# Design review: a minibinder against an MpsC domain protein

The target is a Na+-translocating membrane potential-generating system MpsC domain-containing protein from Nitrospirota, or possibly one domain of it.

Target sequence: MGLVAGVVPARLPTVVAGGLESVHGGDYNRPRVIGINHWGRVTLPVASKGEKEAAVRTAIIKFEQEFLGRGPDEVRVFIVRDMLVVRLKGVLTPAERQLAKTAEGIDMVKRLRQNLIAQGRERLCEQVMDLIGAKVTALFTDIDTVVGERIFVFTLESDIEANFR

The starting design is a 74-residue minibinder: NGQTPEERRLVIEYVMMLVDIRDGEAGPLSSLSEEARESIRQTAREILEELRNNPLYAEAYREGVARVARYRAQ

Here is the predicted structure of the unmutated complex.
Amino acid sequence: MGLVAGVVPARLPTVVAGGLESVHGGDYNRPRVIGINHWGRVTLPVASKGEKEAAVRTAIIKFEQEFLGRGPDEVRVFIVRDMLVVRLKGVLTPAERQLAKTAEGIDMVKRLRQNLIAQGRERLCEQVMDLIGAKVTALFTDIDTVVGERIFVFTLESDIEANFR
Amino acid sequence: NGQTPEERRLVIEYVMMLVDIRDGEAGPLSSLSEEARESIRQTAREILEELRNNPLYAEAYREGVARVARYRAQ
């Protein structure tokens, strides 16, 4: 049984997409089993660290486009012990670059960006929890207007990097 | 300052666009709830007022207001 044996209906913890119920041998060519995370949600089969990082990268790009009006030039995602670190490059619009030429304008950009993040924060944290299979306890984020970069640090309830060593 | 009049106009147009975010239209912020859009509009209004009171942006602001008024009259 999955992580909640005896609590979850019998088929969900072991449901295998495409008839993969026999995920018990040492055959590394077998497809992965669909799981349920500890919040009872259906998740992808046991994903590699890189696969989870790639899924988060995609979600961050979508968030930037939907909430902030444009996609970044680059997104890098790192699972580091009990943290998920995300670095975005190329996040400022042309108008925000012009605003950021003065201290007053930098403050304007930061206030606008802080409000945009606040509006999407809960949804983003929920998506991250679903994708990585760990509870997010906090999100730290800021933007640097000189280099045009943003960092997110999601703190997690536990060290999930150990699961991949 | 190193900004051109067109660069100052770009700033005003961007902030005015944020003030005027409308429900259901394709484009930036289209997935936000109405409450979220109103919160963004309010921040943008505060920023626009600060720019209106900045002498460097006075002409760009007047041009932006006039442009919006012409667009809405059509």

The site is mostly helical. It includes target E66 through G69 and a longer stretch from P94 to R123, where hydrophobic residues such as L99, M108, L112 and L116 lie among polar and charged ones. The binder meets it with two helices and the loop between them.

All structures and effects here come from a structural model, so they are plausible predictions that no experiment has checked. Each candidate is compared with the parent, meaning the best design up to that point.

## 1. S39E

S39E is expected to reduce affinity sharply. In the parent, binder S39 in helix 2 hydrogen bonds to target N115 and Q119. With glutamate, the model cannot place the binder reliably. A longer, charged side chain that cannot donate a hydrogen bond is probably a poor substitute for a small hydroxyl between these amides. The starting design remains the parent.

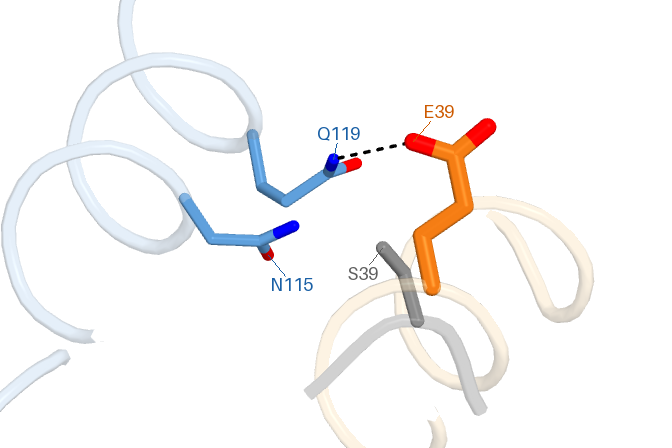
S39E near target N115 and Q119, with the old side chain in gray, the new one in orange and target residues in blue. The close-ups each come from a single predicted structure, whose polar contacts are dashed; the description keeps to bonds found in a majority of the models.

## 2. V11T

With V11T, the binder is far less likely to bind, by the model. Binder V11 in helix 1 rests against target A95, Q98 and L99, whereas the threonine version has no dependable docked structure. Threonine keeps valine's branched shape, so the likely cost is a hydroxyl pressed into a largely nonpolar spot. The edit is dropped.

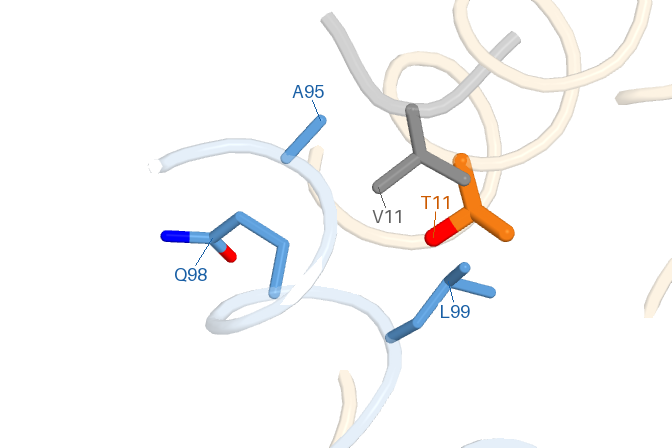
V11T beside target A95, Q98 and L99.

## 3. V11A+L32A

V11A+L32A is expected to enhance affinity. Binder A11 only grazes target L99, and loop residue 32 gives up its contact with target F67. The binder shifts, bringing its L10 to target Q98, its Y14 to target L99 and its P28 to target F67. Binder Q3 and Y14 lose their hydrogen bonds, and Y14 leaves target L112.

Smaller side chains may let the binder settle more comfortably, although neither edit can be credited alone. Both enter the parent.

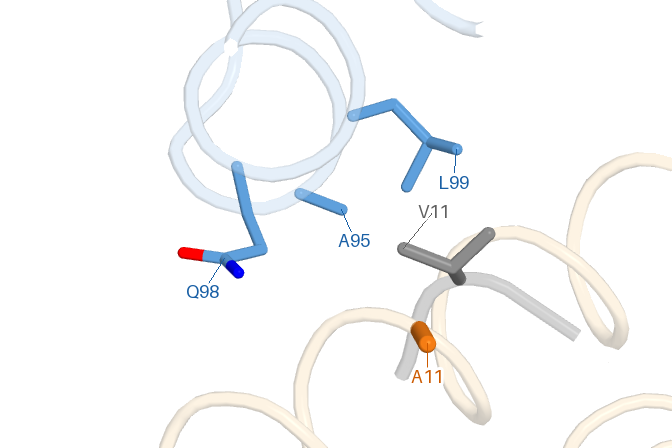
V11A with target A95, Q98 and L99.

## 4. A11G

A11G leaves predicted affinity about the same. The light touch on target L99 disappears, while binder I21 reaches target L112. Position 11 apparently needs no side-chain contact in this arrangement, which suggests that threonine's problem was what it put into the interface. The parent keeps alanine.

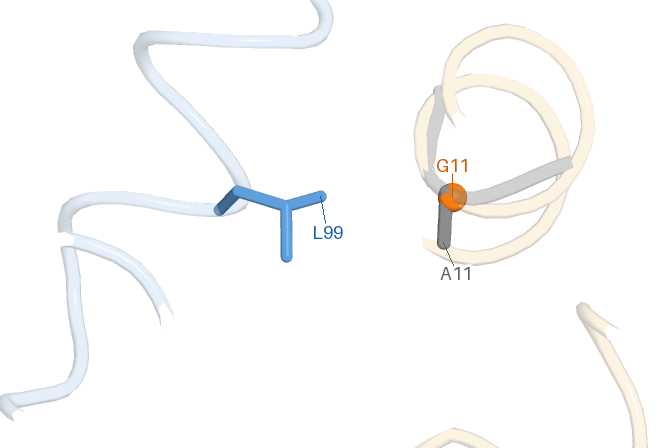
A11G and target L99, with the old binder overlaid on the new pose.

## 5. L29H

The model finds L29H about as likely to bind as the parent. In the current arrangement, neither leucine nor histidine at this binder loop position makes a lasting contact with the target. That probably explains why such a different side chain is tolerated. L29 stays.

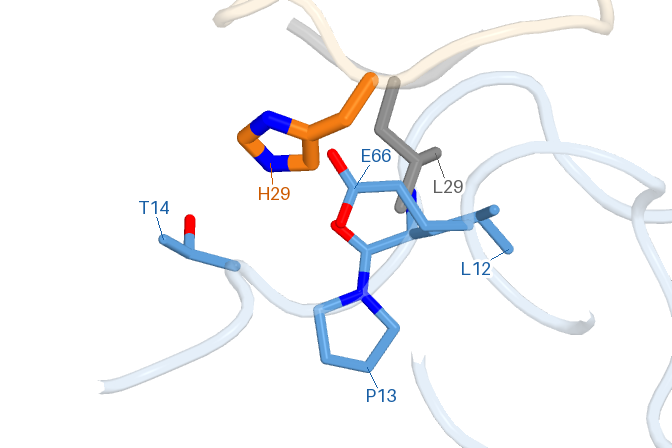
L29H with target L12, P13, T14 and E66, the old binder overlaid on the new pose.

## 6. L51M+N54H

L51M+N54H makes the design more likely to bind, by the model. At the end of binder helix 2, M51 touches target M108 as leucine did. In the following loop, H54 lies against target E104, where asparagine made a hydrogen bond. The binder moves, adding contacts from its Y57 to target M108 and its I21 to target L112.

Flexible methionine and a flat histidine ring may fit this end of the site more closely, though their contributions are not separated. Both are carried forward.

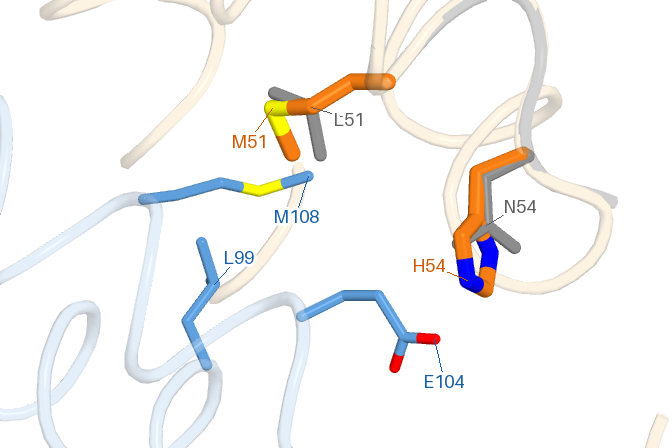
L51M+N54H around target L99, E104 and M108, with the old binder overlaid on the new pose.

## 7. E50K

E50K is expected to reduce affinity. Binder E50 in helix 2 forms a salt bridge with target R111 while sitting near the like-charged target D107. Lysine reverses this, pairing with D107 and facing the positive R111. Binder E46 picks up a bridge to R111, but that does not make up the loss. The inference is that position 50 is better spent on the arginine, and the parent retains glutamate.

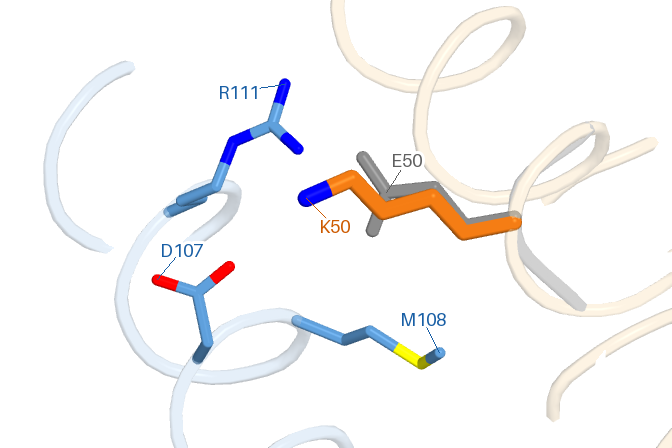
E50K among target D107, M108 and R111.

## 8. E25R+E50K

Predicted affinity also falls with E25R+E50K. Binder loop residue 25 goes from no regular contact to brushing target P9. Binder K50 again pairs with target D107 close to R111, which binder E46 bridges. Binder Y14 loses target V109, and binder I21 loses target L112. The added arginine offers no apparent rescue of the charge reversal, and neither edit is kept.

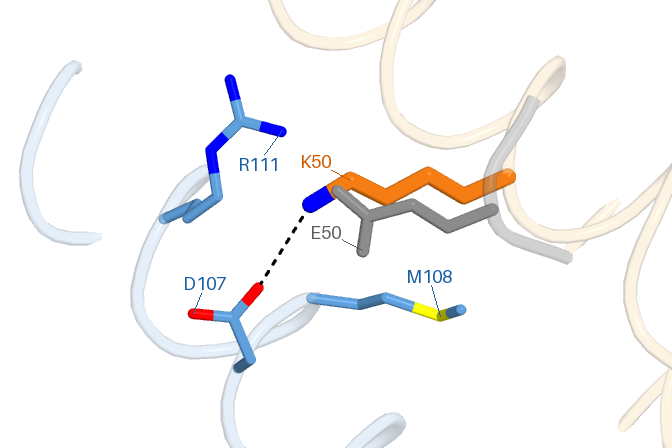
E50K from this candidate, with target D107, M108 and R111.

## 9. A36S

No real change in affinity is expected from A36S. Binder A36, early in helix 2, touches target Q119. Serine keeps that contact and adds a hydrogen bond as the binder shifts. The bond may simply replace ones that both groups would make with water. The parent is unchanged.

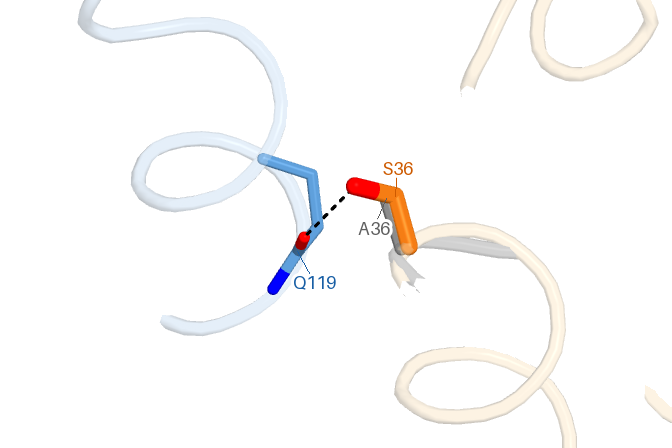
A36S next to target Q119.

## 10. I47F

By the model, I47F is much less likely to bind. Binder I47 in helix 2 nestles against target M108 and L112, and phenylalanine leaves the model unsure how the proteins meet. Both side chains are hydrophobic, so shape is the probable cause: a broad, rigid ring may not fit where isoleucine does. I47 is retained.

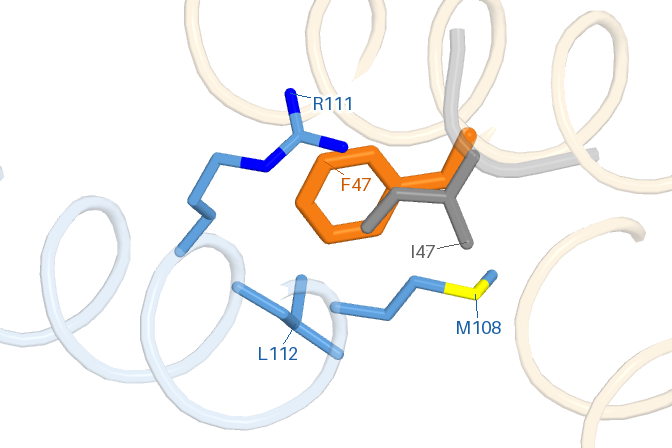
I47F by target M108, R111 and L112.

## 11. P28F

P28F is expected to enhance affinity. Proline in the binder's central loop touches target F67 and L116, while phenylalanine spreads across target E66, F67, L68 and G69. As the binder repositions, its L29 moves from target E66 to L116, and its S31 hydrogen bonds to E66. Binder I21 loses target L112.

The larger ring probably covers this patch more fully, and removing proline may also free the loop backbone. This candidate becomes the parent.

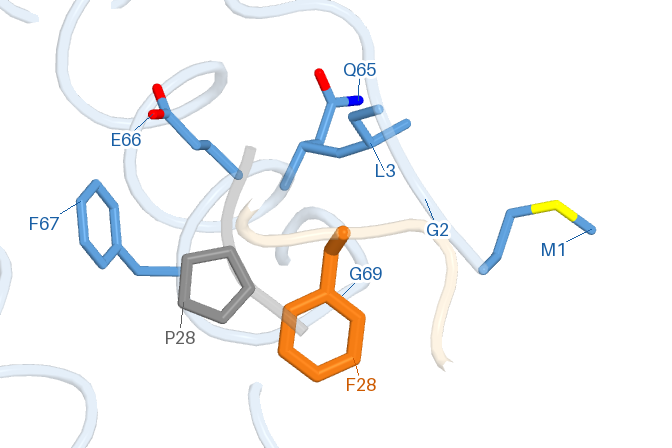
P28F with target residues including Q65, E66, F67 and G69, the old binder overlaid on the new pose.

## 12. L29I+I47F

A large drop in affinity is predicted for L29I+I47F. In the parent, binder L29 now contacts target F67 and L116, and binder I47 contacts target M108 and L112. The candidate yields no trustworthy complex. I47F did the same alone, so it could account for the whole result, leaving the effect of L29I unknown. Both edits are discarded.

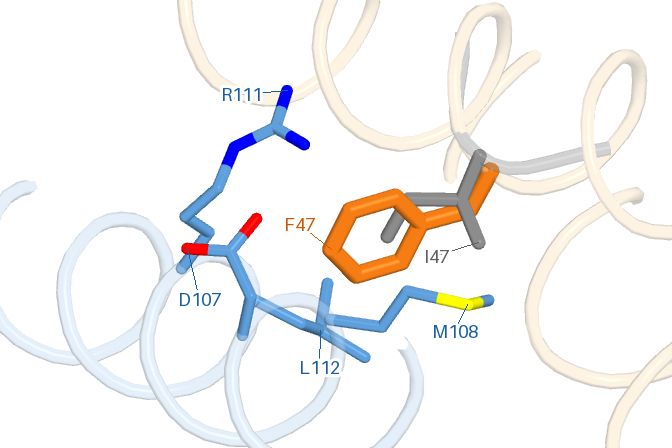
I47F from this candidate, with target D107, M108, R111 and L112.

## 13. Q3L+H54N

Q3L+H54N is far less likely to bind, according to the model. Near the binder's N terminus, Q3 skims target Q98, whereas leucine leans on target T102. Returning binder H54 to asparagine leaves only a faint contact with target E104. The binder shifts, and its Y57 loses a hydrogen bond to target T102 while its Y14 loses target V109.

Leucine may disturb the fit around target T102, histidine may be needed at position 54, or both. The parent stands.

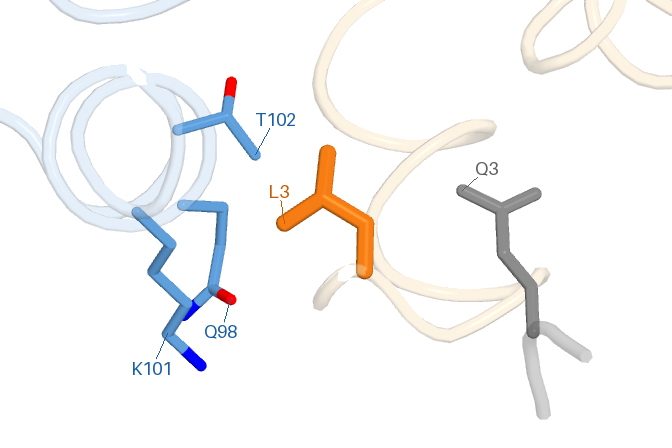
Q3L near target Q98, K101 and T102, with the old binder overlaid on the new pose.

## 14. Y14Q+M51L

Affinity is expected to hold roughly steady with Y14Q+M51L. Binder Y14 in helix 1 spans target A95, E96, L99 and V109, and glutamine keeps only A95. Binder L51 still meets target M108. Binder F28 gains target L116, but binder S39, I47 and Y57 lose their links to target Q119, L112 and M108, respectively.

The contacts do not explain why these losses cost so little. Neither tyrosine nor methionine looks indispensable, though the parent keeps both.

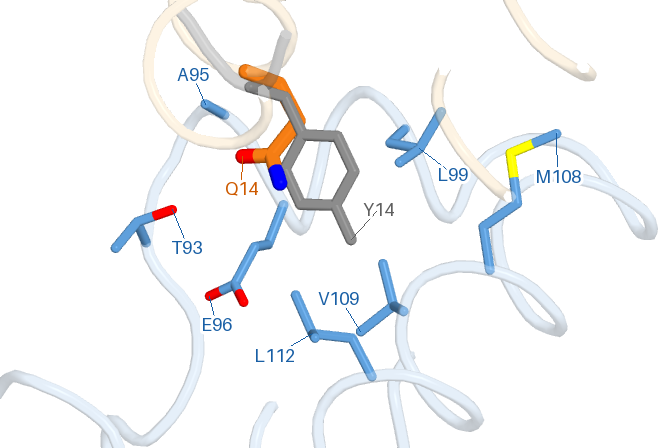
Y14Q among target residues including A95, E96, L99 and V109.

## 15. G27L

G27L is expected to reduce affinity severely. Binder G27 has no consistent target contact, yet with leucine the model finds no convincing placement for the binder. The contacts offer no explanation. Glycine allows backbone angles that other residues resist, so it may shape the loop that presents binder F28 and L29, or there may be no room for a side chain. Glycine stays.

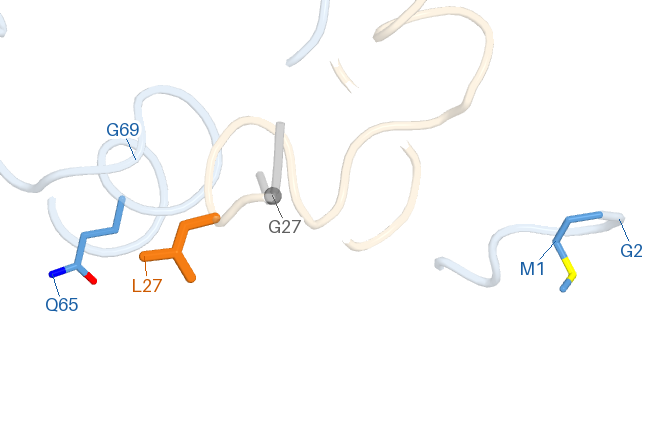
G27L with target M1, G2, Q65 and G69.

## 16. L29V+M51L

The model rates L29V+M51L as less likely to bind. Binder L29 reaches target F67 and L116, but the shorter valine only brushes L116. Binder L51 maintains the contact with target M108. Binder F28 also loses target F67, and binder S39 loses hydrogen bonds to target N115 and Q119.

M51L was tolerated alongside Y14Q, which points to valine without proving it responsible. Position 29 was indifferent to histidine when it was out of contact, and may matter more since P28F. The pair is not adopted.

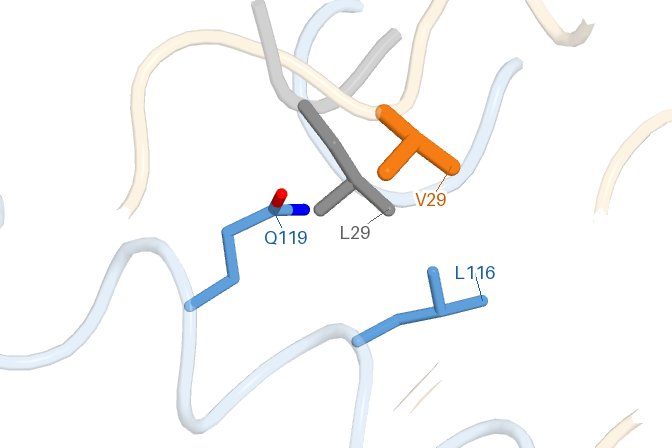
L29V near target L116 and Q119, with the old binder overlaid on the new pose.

## 17. E7F+E50H

For E7F+E50H, the expected loss of affinity is large. In helix 1, binder F7 still touches target Q98 but cannot form glutamate's salt bridge with target K101. Binder H50 rests on target M108 and gives up the bridge to target R111. Binder H54 gains a hydrogen bond to target E104, while binder Y14 and Y57 lose target V109 and L99, respectively.

Losing both charge pairs is a plausible cause, consistent with E50K, although the cost of each edit is unknown. The parent keeps both glutamates.

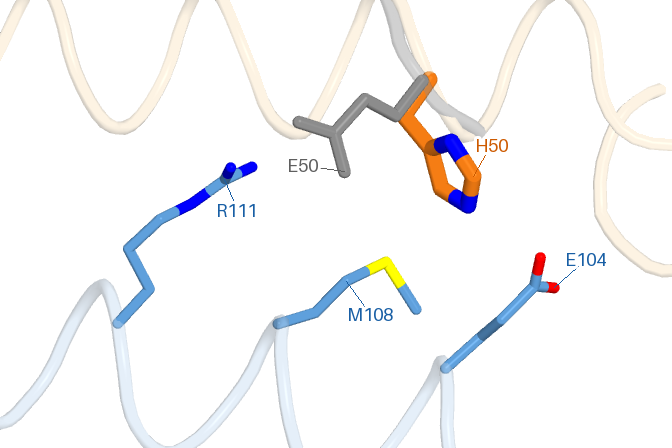
E50H from this candidate, with target E104, M108 and R111.

## 18. F28M

F28M is about as likely to bind as the parent, by the model. Methionine in the binder loop keeps target L68 and G69 and trades target E66 and F67 for L116. This suggests that the patch rewards a sizeable hydrophobic side chain without requiring an aromatic ring. F28 remains.

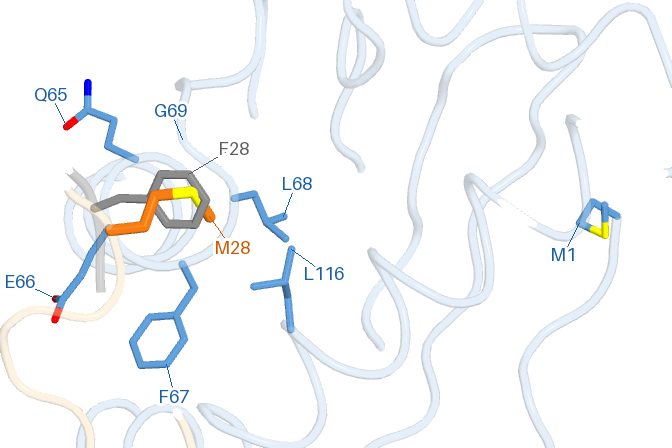
F28M with target residues including E66, F67, L68, G69 and L116.

## 19. A36T+T43Q

A36T+T43Q is expected to reduce affinity. Binder T36 adds a hydrogen bond to target Q119, as serine did. Further along helix 2, binder T43 touches target L112 and hydrogen bonds to target N115, and glutamine abandons both to lie against target R111. Binder I40 loses target Q119.

The loss of T43's dual role is the likelier cause, since serine was tolerated at position 36, but the bulkier T36 could contribute. Neither edit is carried forward.

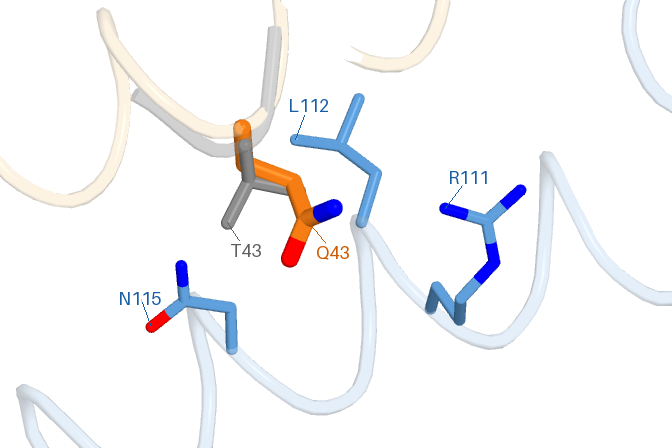
T43Q from this candidate, with target R111, L112 and N115.

## The best design

The best design is candidate 11, which carries V11A+P28F+L32A+L51M+N54H. The model is confident in its interface and finds it far more likely to bind than the starting design.

Final sequence: NGQTPEERRLAIEYVMMLVDIRDGEAGFLSSASEEARESIRQTAREILEEMRNHPLYAEAYREGVARVARYRAQ

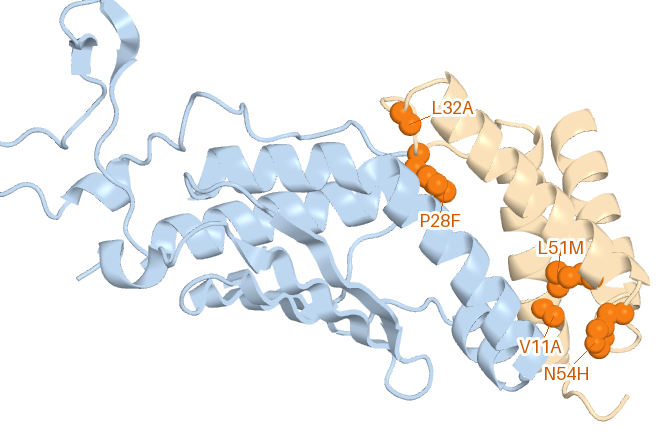
The whole final complex, with the target in pale blue, the binder in pale orange and side chains that differ from the start as orange spheres.

## What this target wants

Along binder helix 2, the predictions favor compact side chains: S39 for hydrogen bonds to target N115 and Q119, T43 for target L112 and N115, and I47 for target M108 and L112. Binder I40 adds hydrophobic contact with target L116, and position 36 accepts alanine or serine. Beyond the helix, binder Y57 contacts target L99, T102 and M108. Binder M51 and H54 are favored as a pair, although leucine can serve at 51.

In the central loop, the predictions favor glycine at 27 and a large hydrophobic residue, phenylalanine or methionine, at 28. Leucine is the best-supported choice at 29, against target F67 and L116.

On helix 1, binder L10 and Y14 cover the surface around target A95, with some apparent latitude at 14. Position 11 can be very small, and alanine there is favored together with alanine at 32. Acidic residues are preferred at binder position 50, facing target R111, and probably at 7, facing target K101.

The model argues against threonine at 11, leucine at 27, glutamate at 39, phenylalanine at 47 and lysine at 50. Q3L+H54N, L29V+M51L and A36T+T43Q are also disfavored as pairs. An added hydrogen bond or salt bridge does not by itself improve predicted affinity, so each needs weighing against the contacts it displaces.